# Reading a nanobody interface through its replacements

The target was a DUF370 domain-containing protein from Bacillus.

Target sequence: MFIHLGENVVVPIREIVAILDGQLFYSSTIVQEFIDGQSKTKEIIEISTTMKTIIVTLNQIYFSPLASVTLKRRSTQLFETGQINLENEQ

Starting nanobody: EVQLVESGGGVVQPGGSLRLSCAASGFSLSDSWTYWYRQAAGIERELIAYILSGGIIYYVDSVKGRFTISRDNSENTMYLQMNSLRAEDTGLYYCARRPRVKTPSGVYRISPRHWGQGTLVTVSS

Every effect on binding described here, like every structure, came from computation rather than measurement.

## CDR1 and CDR2

The first candidate combined W33P in CDR1, I56L in CDR2 and S111N in CDR3 (numbered sequentially along the nanobody), and its computed binding went down sharply. W33 had rested against target I44, E46 and F63 and hydrogen-bonded to E46, while I56 had touched target Y26 and S111 had no stable partner. The candidate could not be placed reliably on the target. Losing the broad tryptophan ring was a plausible cause, though not an isolated one.

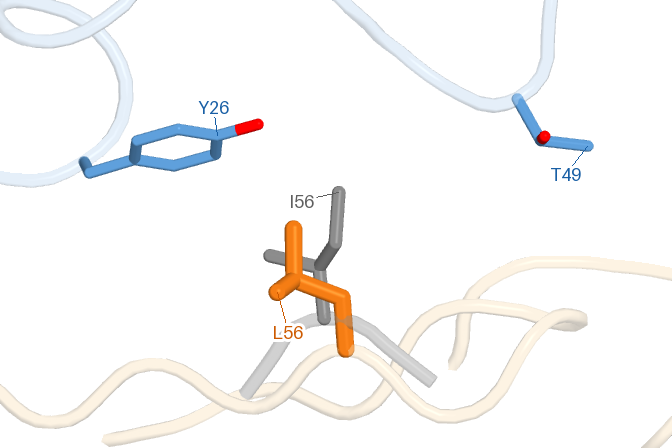
I56L is overlaid on the earlier pose near target Y26 and T49, with the old side chain gray, the new one orange and target residues blue. Dashes in these pictures mark polar contacts in a single prediction; the description keeps to bonds found in a majority of the models.

W33Y, S111R and the CDR2 replacement Y50N together scored far below the starting design, again with no dependable binding geometry. Y50 had contacted target F25 and Y26 and hydrogen-bonded to the F25 backbone. Asparagine can form hydrogen bonds but lacks a ring, so aromatic surface was lost here as well as at position 33.

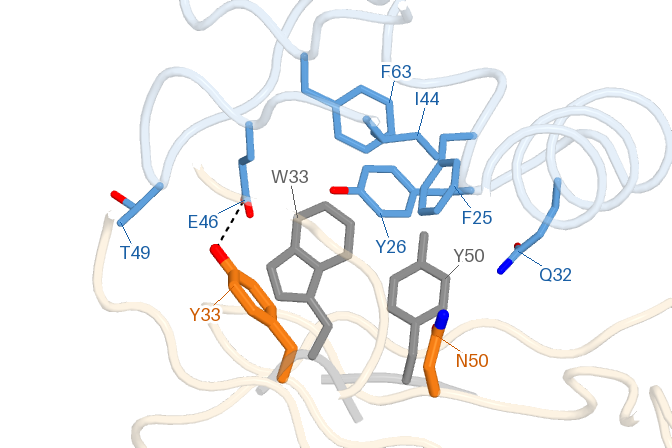
W33Y and Y50N are shown with target F25, Y26, I44, E46 and F63.

Y58T, alone in CDR2, was predicted to be beneficial and became the running best. The tyrosine had touched target Y26 and hydrogen-bonded to its backbone. Threonine gave up that bond but contacted both Y26 and Q32. In the nanobody framework, Y37 and L47 gained contact with target D36, and V60 with target T29. The smaller side chain may have let the framework settle against this helical surface.

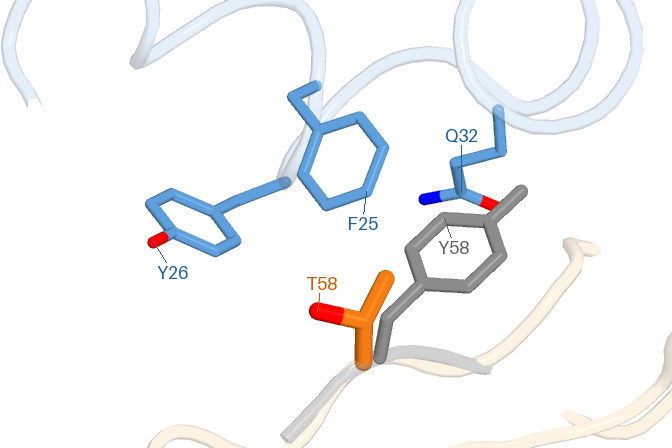
Y58T is shown near target F25, Y26 and Q32, with the old binder overlaid on the new pose.

## CDR3 and the target strand

Predicted binding was greatly reduced by L52Y in CDR2 with R109D and I110T in CDR3. L52 had touched target F25, R109 had formed a salt bridge with target E43, and I110 had paired backbone to backbone with target I44. No reliable complex emerged. Aspartate could repel E43 and threonine offers less nonpolar surface, but their effects could not be separated from that of L52Y.

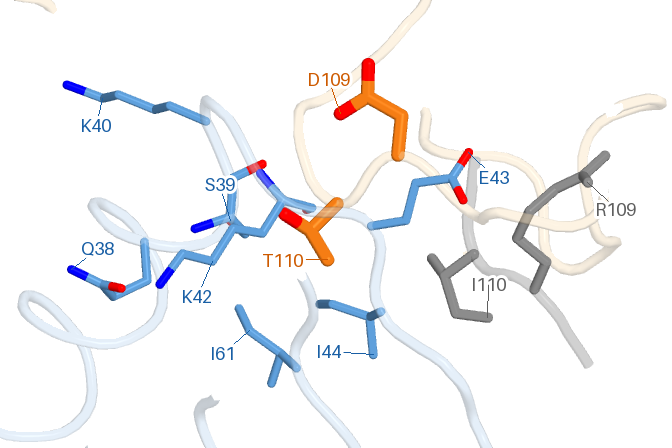
I110T and R109D are overlaid on the earlier pose near target K42, E43 and I44.

Computed binding went up with I57T in CDR2 plus V107T and P112G in CDR3, and all three were carried forward. Positions 57 and 112 had no lasting target contact before or after. V107 had touched target I45 and I47, whereas T107 reached only I47 in this model. Elsewhere, L47 met target Q32, S111 met target E43 and R98 bonded to the backbone of target S39, while I110 left target E46. A shift in CDR3 could explain this, but no single replacement could be credited.

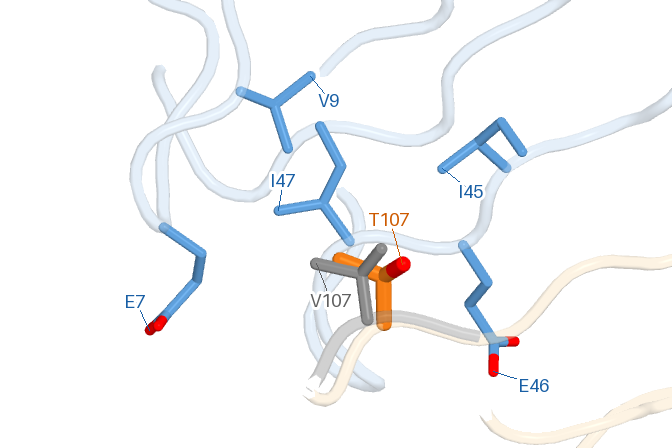
V107T is shown beside target I45, E46 and I47.

S53N in CDR2 was predicted to be neutral and was not kept. Serine had hydrogen-bonded to target E46, which asparagine only grazed. Y50 gained a bond to the backbone of target F25, while R98 lost its bond to the backbone of target S39. The serine's bond was apparently dispensable or compensated.

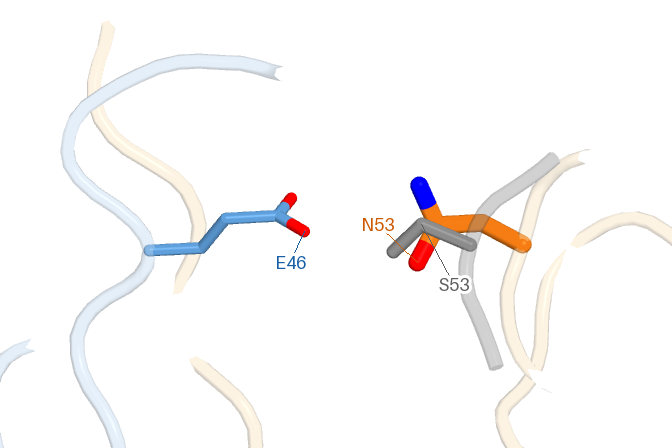
S53N is shown next to target E46.

## The CDR loops and their bases

I56S, R98Y and S111T were together predicted to destabilize the complex severely. I56 had touched target Y26, and S111 target E43. R98, at the base of CDR3, had hydrogen-bonded to both the side chain and backbone of target S39. A rigid tyrosine would probably struggle to copy that arrangement, although the new model was too uncertain to show it.

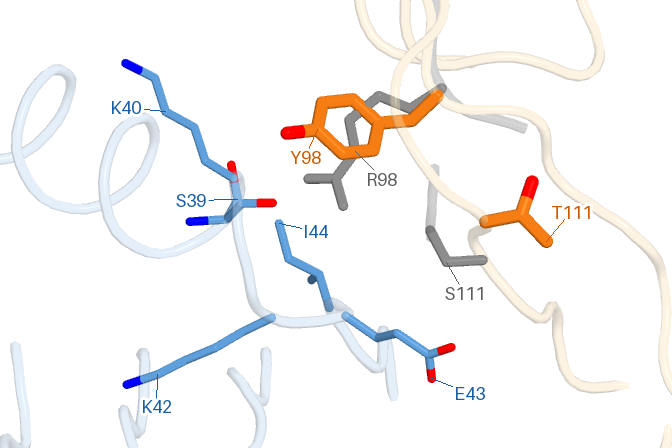
R98Y and S111T are overlaid on the earlier pose near target S39, K42 and E43.

With L29I in CDR1, predicted binding was unchanged, and the running best stood. Neither side chain consistently reached the target, so this exchange of similar hydrophobic residues had little to disturb.

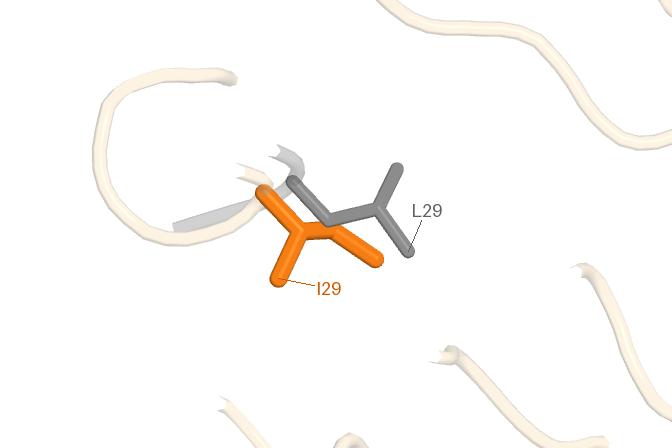
L29I is shown with no target residue near enough to draw.

The candidate carrying W33V, S111M and the CDR2 replacement Y59R scored far below the running best. Its position on the target was unresolved. Previously, Y59 had only brushed target Q32, S111 had touched target E43, and W33 had covered target I44 and F63. Valine was probably too small to span that hydrophobic patch, though the other replacements may have contributed.

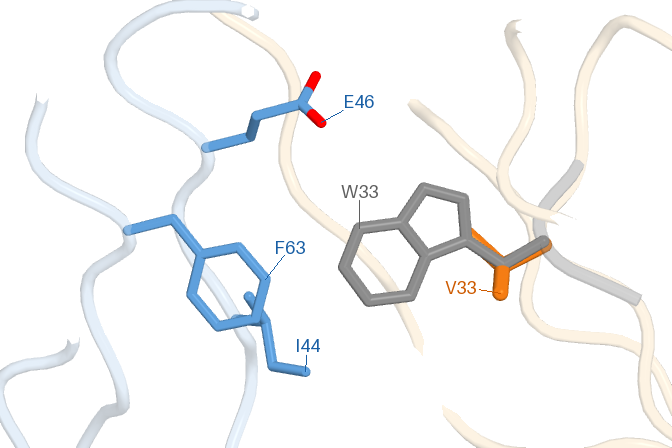
W33V is overlaid on the earlier pose near target I44, E46 and F63.

S28T and T34S in CDR1, with P99R in CDR3, were predicted to stabilize the complex and entered the running best. None of these positions held a steady target contact before or after. Y50 gained contact with target Q32 and a bond to the backbone of target F25, while S53 lost its bond to target E46. Direct contacts at the replaced sites did not explain the gain, which may have come through loop shape.

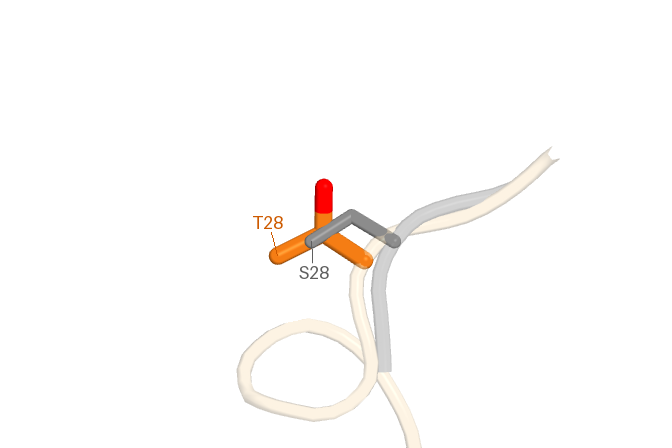
S28T is shown with no target residue in drawing range.

## The aromatic patch and the strand edge

Computed binding went down steeply with L52F, T107H and the CDR3 replacement R113H. F52 added target Y26 to its contact with F25. H107 traded target I45, which T107 had been touching in the running best, for V9 and a bond to the E7 backbone. However, R113 had formed a salt bridge with target D36 and a hydrogen bond with S39, whereas the shorter, mostly uncharged histidine hardly reached D36. L47 also lost target Q32 and D36, and R98 its bond to the target S39 backbone. These losses along the helix may have outweighed the new contacts.

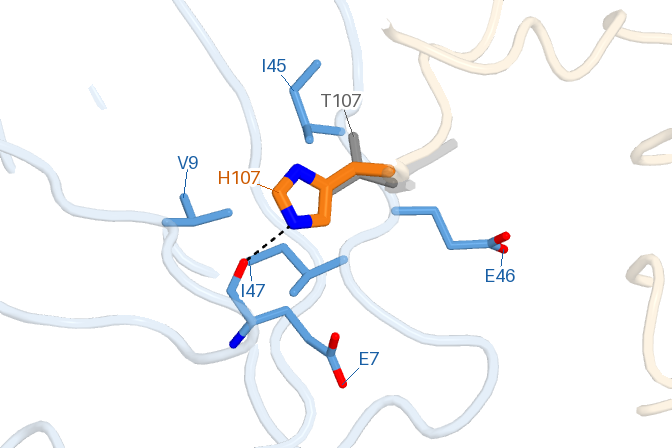
T107H is shown among target E7, V9, I45 and I47.

Y35R in CDR1, I56V in CDR2 and Y108K in CDR3 were predicted to be strongly deleterious as a set. Y35 had no regular target partner, I56 had touched target Y26, and Y108 had shared a backbone hydrogen bond with target E46. Lysine could in principle keep that bond, so the old contacts explained little, and no trustworthy new arrangement was found.

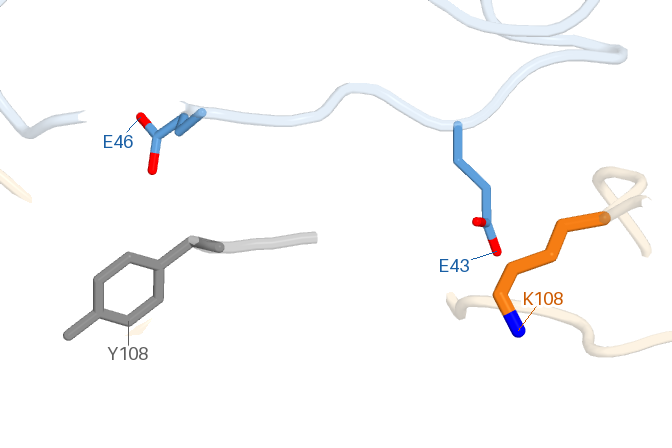
Y108K is overlaid on the earlier pose near target E43 and E46.

S53N, tried again on the newer running best, left predicted binding unchanged and was set aside. This time neither serine nor asparagine engaged the target consistently.

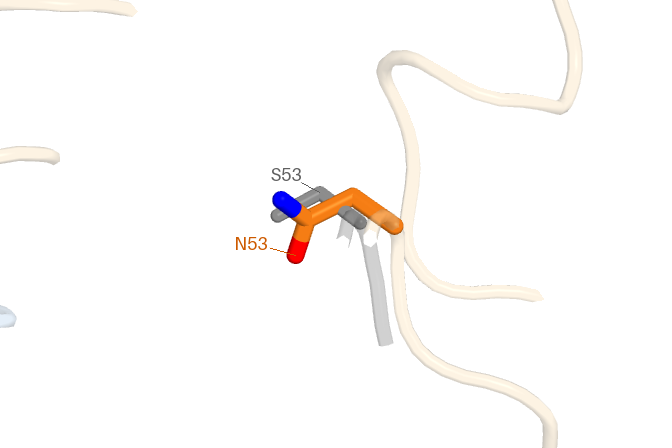
S53N is shown with no target residue close enough to include.

The reversion T107V was predicted to be neutral, so threonine stayed. Both similarly shaped side chains lay against target I45 and I47. This suggested that the earlier gain from I57T, V107T and P112G owed little to the hydroxyl at position 107.

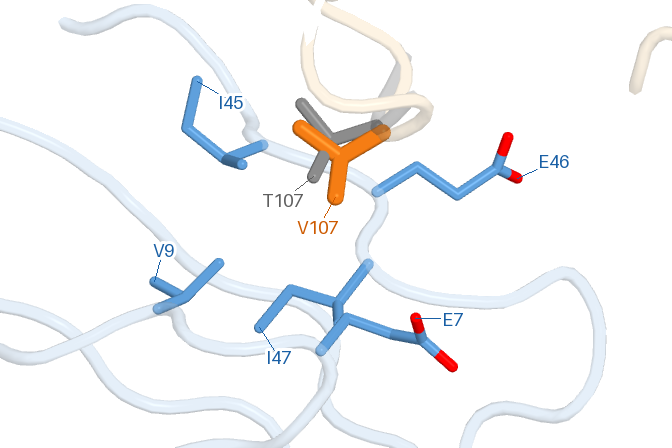
T107V is shown beside target I45, E46 and I47.

## CDR2 against the helical surface

Y50S alone reduced predicted binding. The tyrosine had contacted target F25 and Q32 and bonded to the F25 backbone, while serine kept none of this. L47 and T58 also lost target Q32. New bonds from W33 and S53 to target E46, and a T58 contact with target F25, did not make up the difference. The site appeared to need tyrosine's ring and reach, beyond a hydroxyl alone.

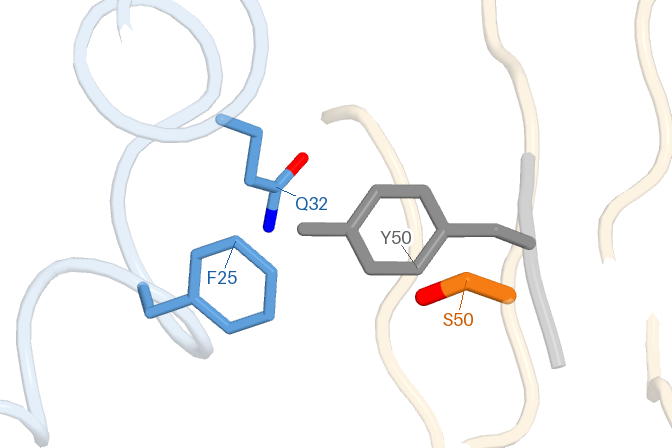
Y50S is shown with target F25 and Q32.

T58F scored below the running best. Phenylalanine kept target Y26 and Q32 and added S27 and S28, and Y50 gained a bond to target Q32. Yet L47 lost target Q32, L52 lost target F25, and R98 lost its bond to the target S39 backbone. Since threonine had also outscored tyrosine here, a large ring probably made local contacts at the expense of the wider fit.

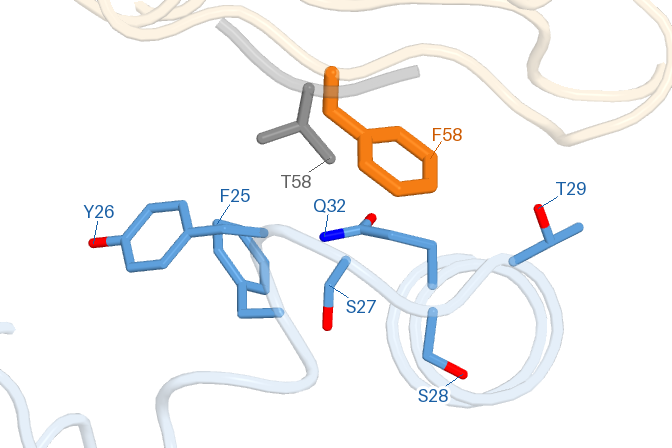
T58F is shown among target Y26, S27, S28 and Q32.

## CDR3 beside target E43 and I44

The adjacent replacements Y108V, R109H and I110F were predicted to destabilize the complex greatly. This segment had paired with the backbone of target E46 and I44, while R109 formed a salt bridge with target E43. The candidate had no well-defined placement. Histidine would likely weaken the salt bridge, and phenylalanine might crowd the paired strands.

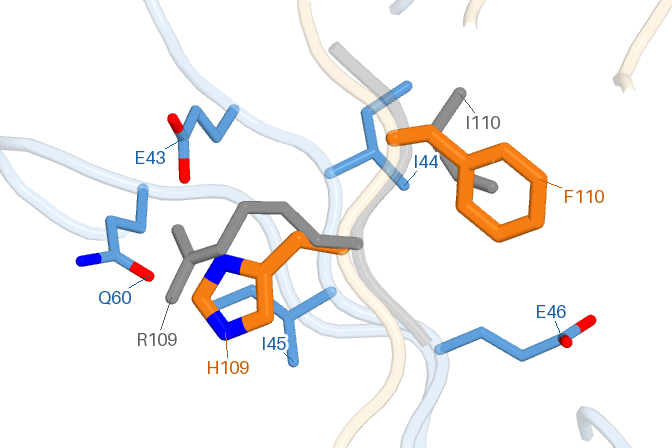
R109H and I110F are shown with target E43, I44, I45 and E46.

With W33I, R98S and R109Y, computed binding went far down. The candidate lost the ring covering target I44, E46 and F63, the arginine bonded to target S39 and K42, and the charge facing target E43. Its binding mode was uncertain, and any of these losses could have mattered.

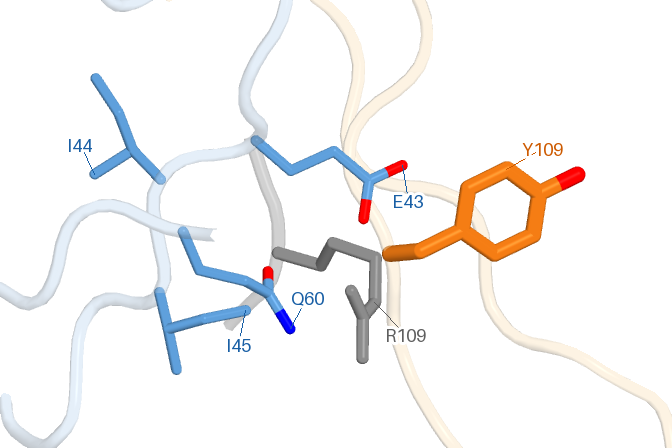
R109Y is overlaid on the earlier pose near target E43, I44, I45 and Q60.

## The whole interface

The best design overall carried S28T, T34S, I57T, Y58T, P99R, V107T and P112G. Its predicted binding was greatly improved over the start, and its interface was modelled with confidence.

Final nanobody: EVQLVESGGGVVQPGGSLRLSCAASGFTLSDSWSYWYRQAAGIERELIAYILSGGITTYVDSVKGRFTISRDNSENTMYLQMNSLRAEDTGLYYCARRRRVKTPSGTYRISGRHWGQGTLVTVSS

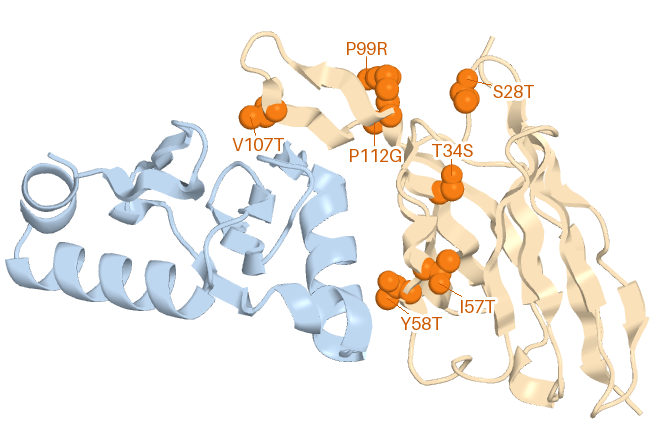
The final complex is shown with the target pale blue, the binder pale orange and side chains that differ from the start as orange spheres.

Along the target's helical surface, the predictions favored tyrosine over serine at binder position 50 and a compact threonine at 58, the two preferences established by single replacements. Aliphatic L52 and I56 met target F25 and Y26, while framework Y37, L47, V60 and D61 engaged the stretch containing target T29, Q32 and D36.

The remaining preferences rested mainly on contacts and combined replacements. They favored a large tryptophan at 33 over target I44 and F63, and backbone pairing through Y108 and a hydrophobic I110. Arginines at 100, 109 and 113 matched target E46, E43 and D36, respectively, and R98 supplied hydrogen bonds to target S39 and K42.

Position 107 accepted threonine or valine, and 53 serine or asparagine. The predictions argued against a bulky ring at 58, a small residue at 50, and combinations that shrank W33 or removed the arginines at 98, 109 or 113.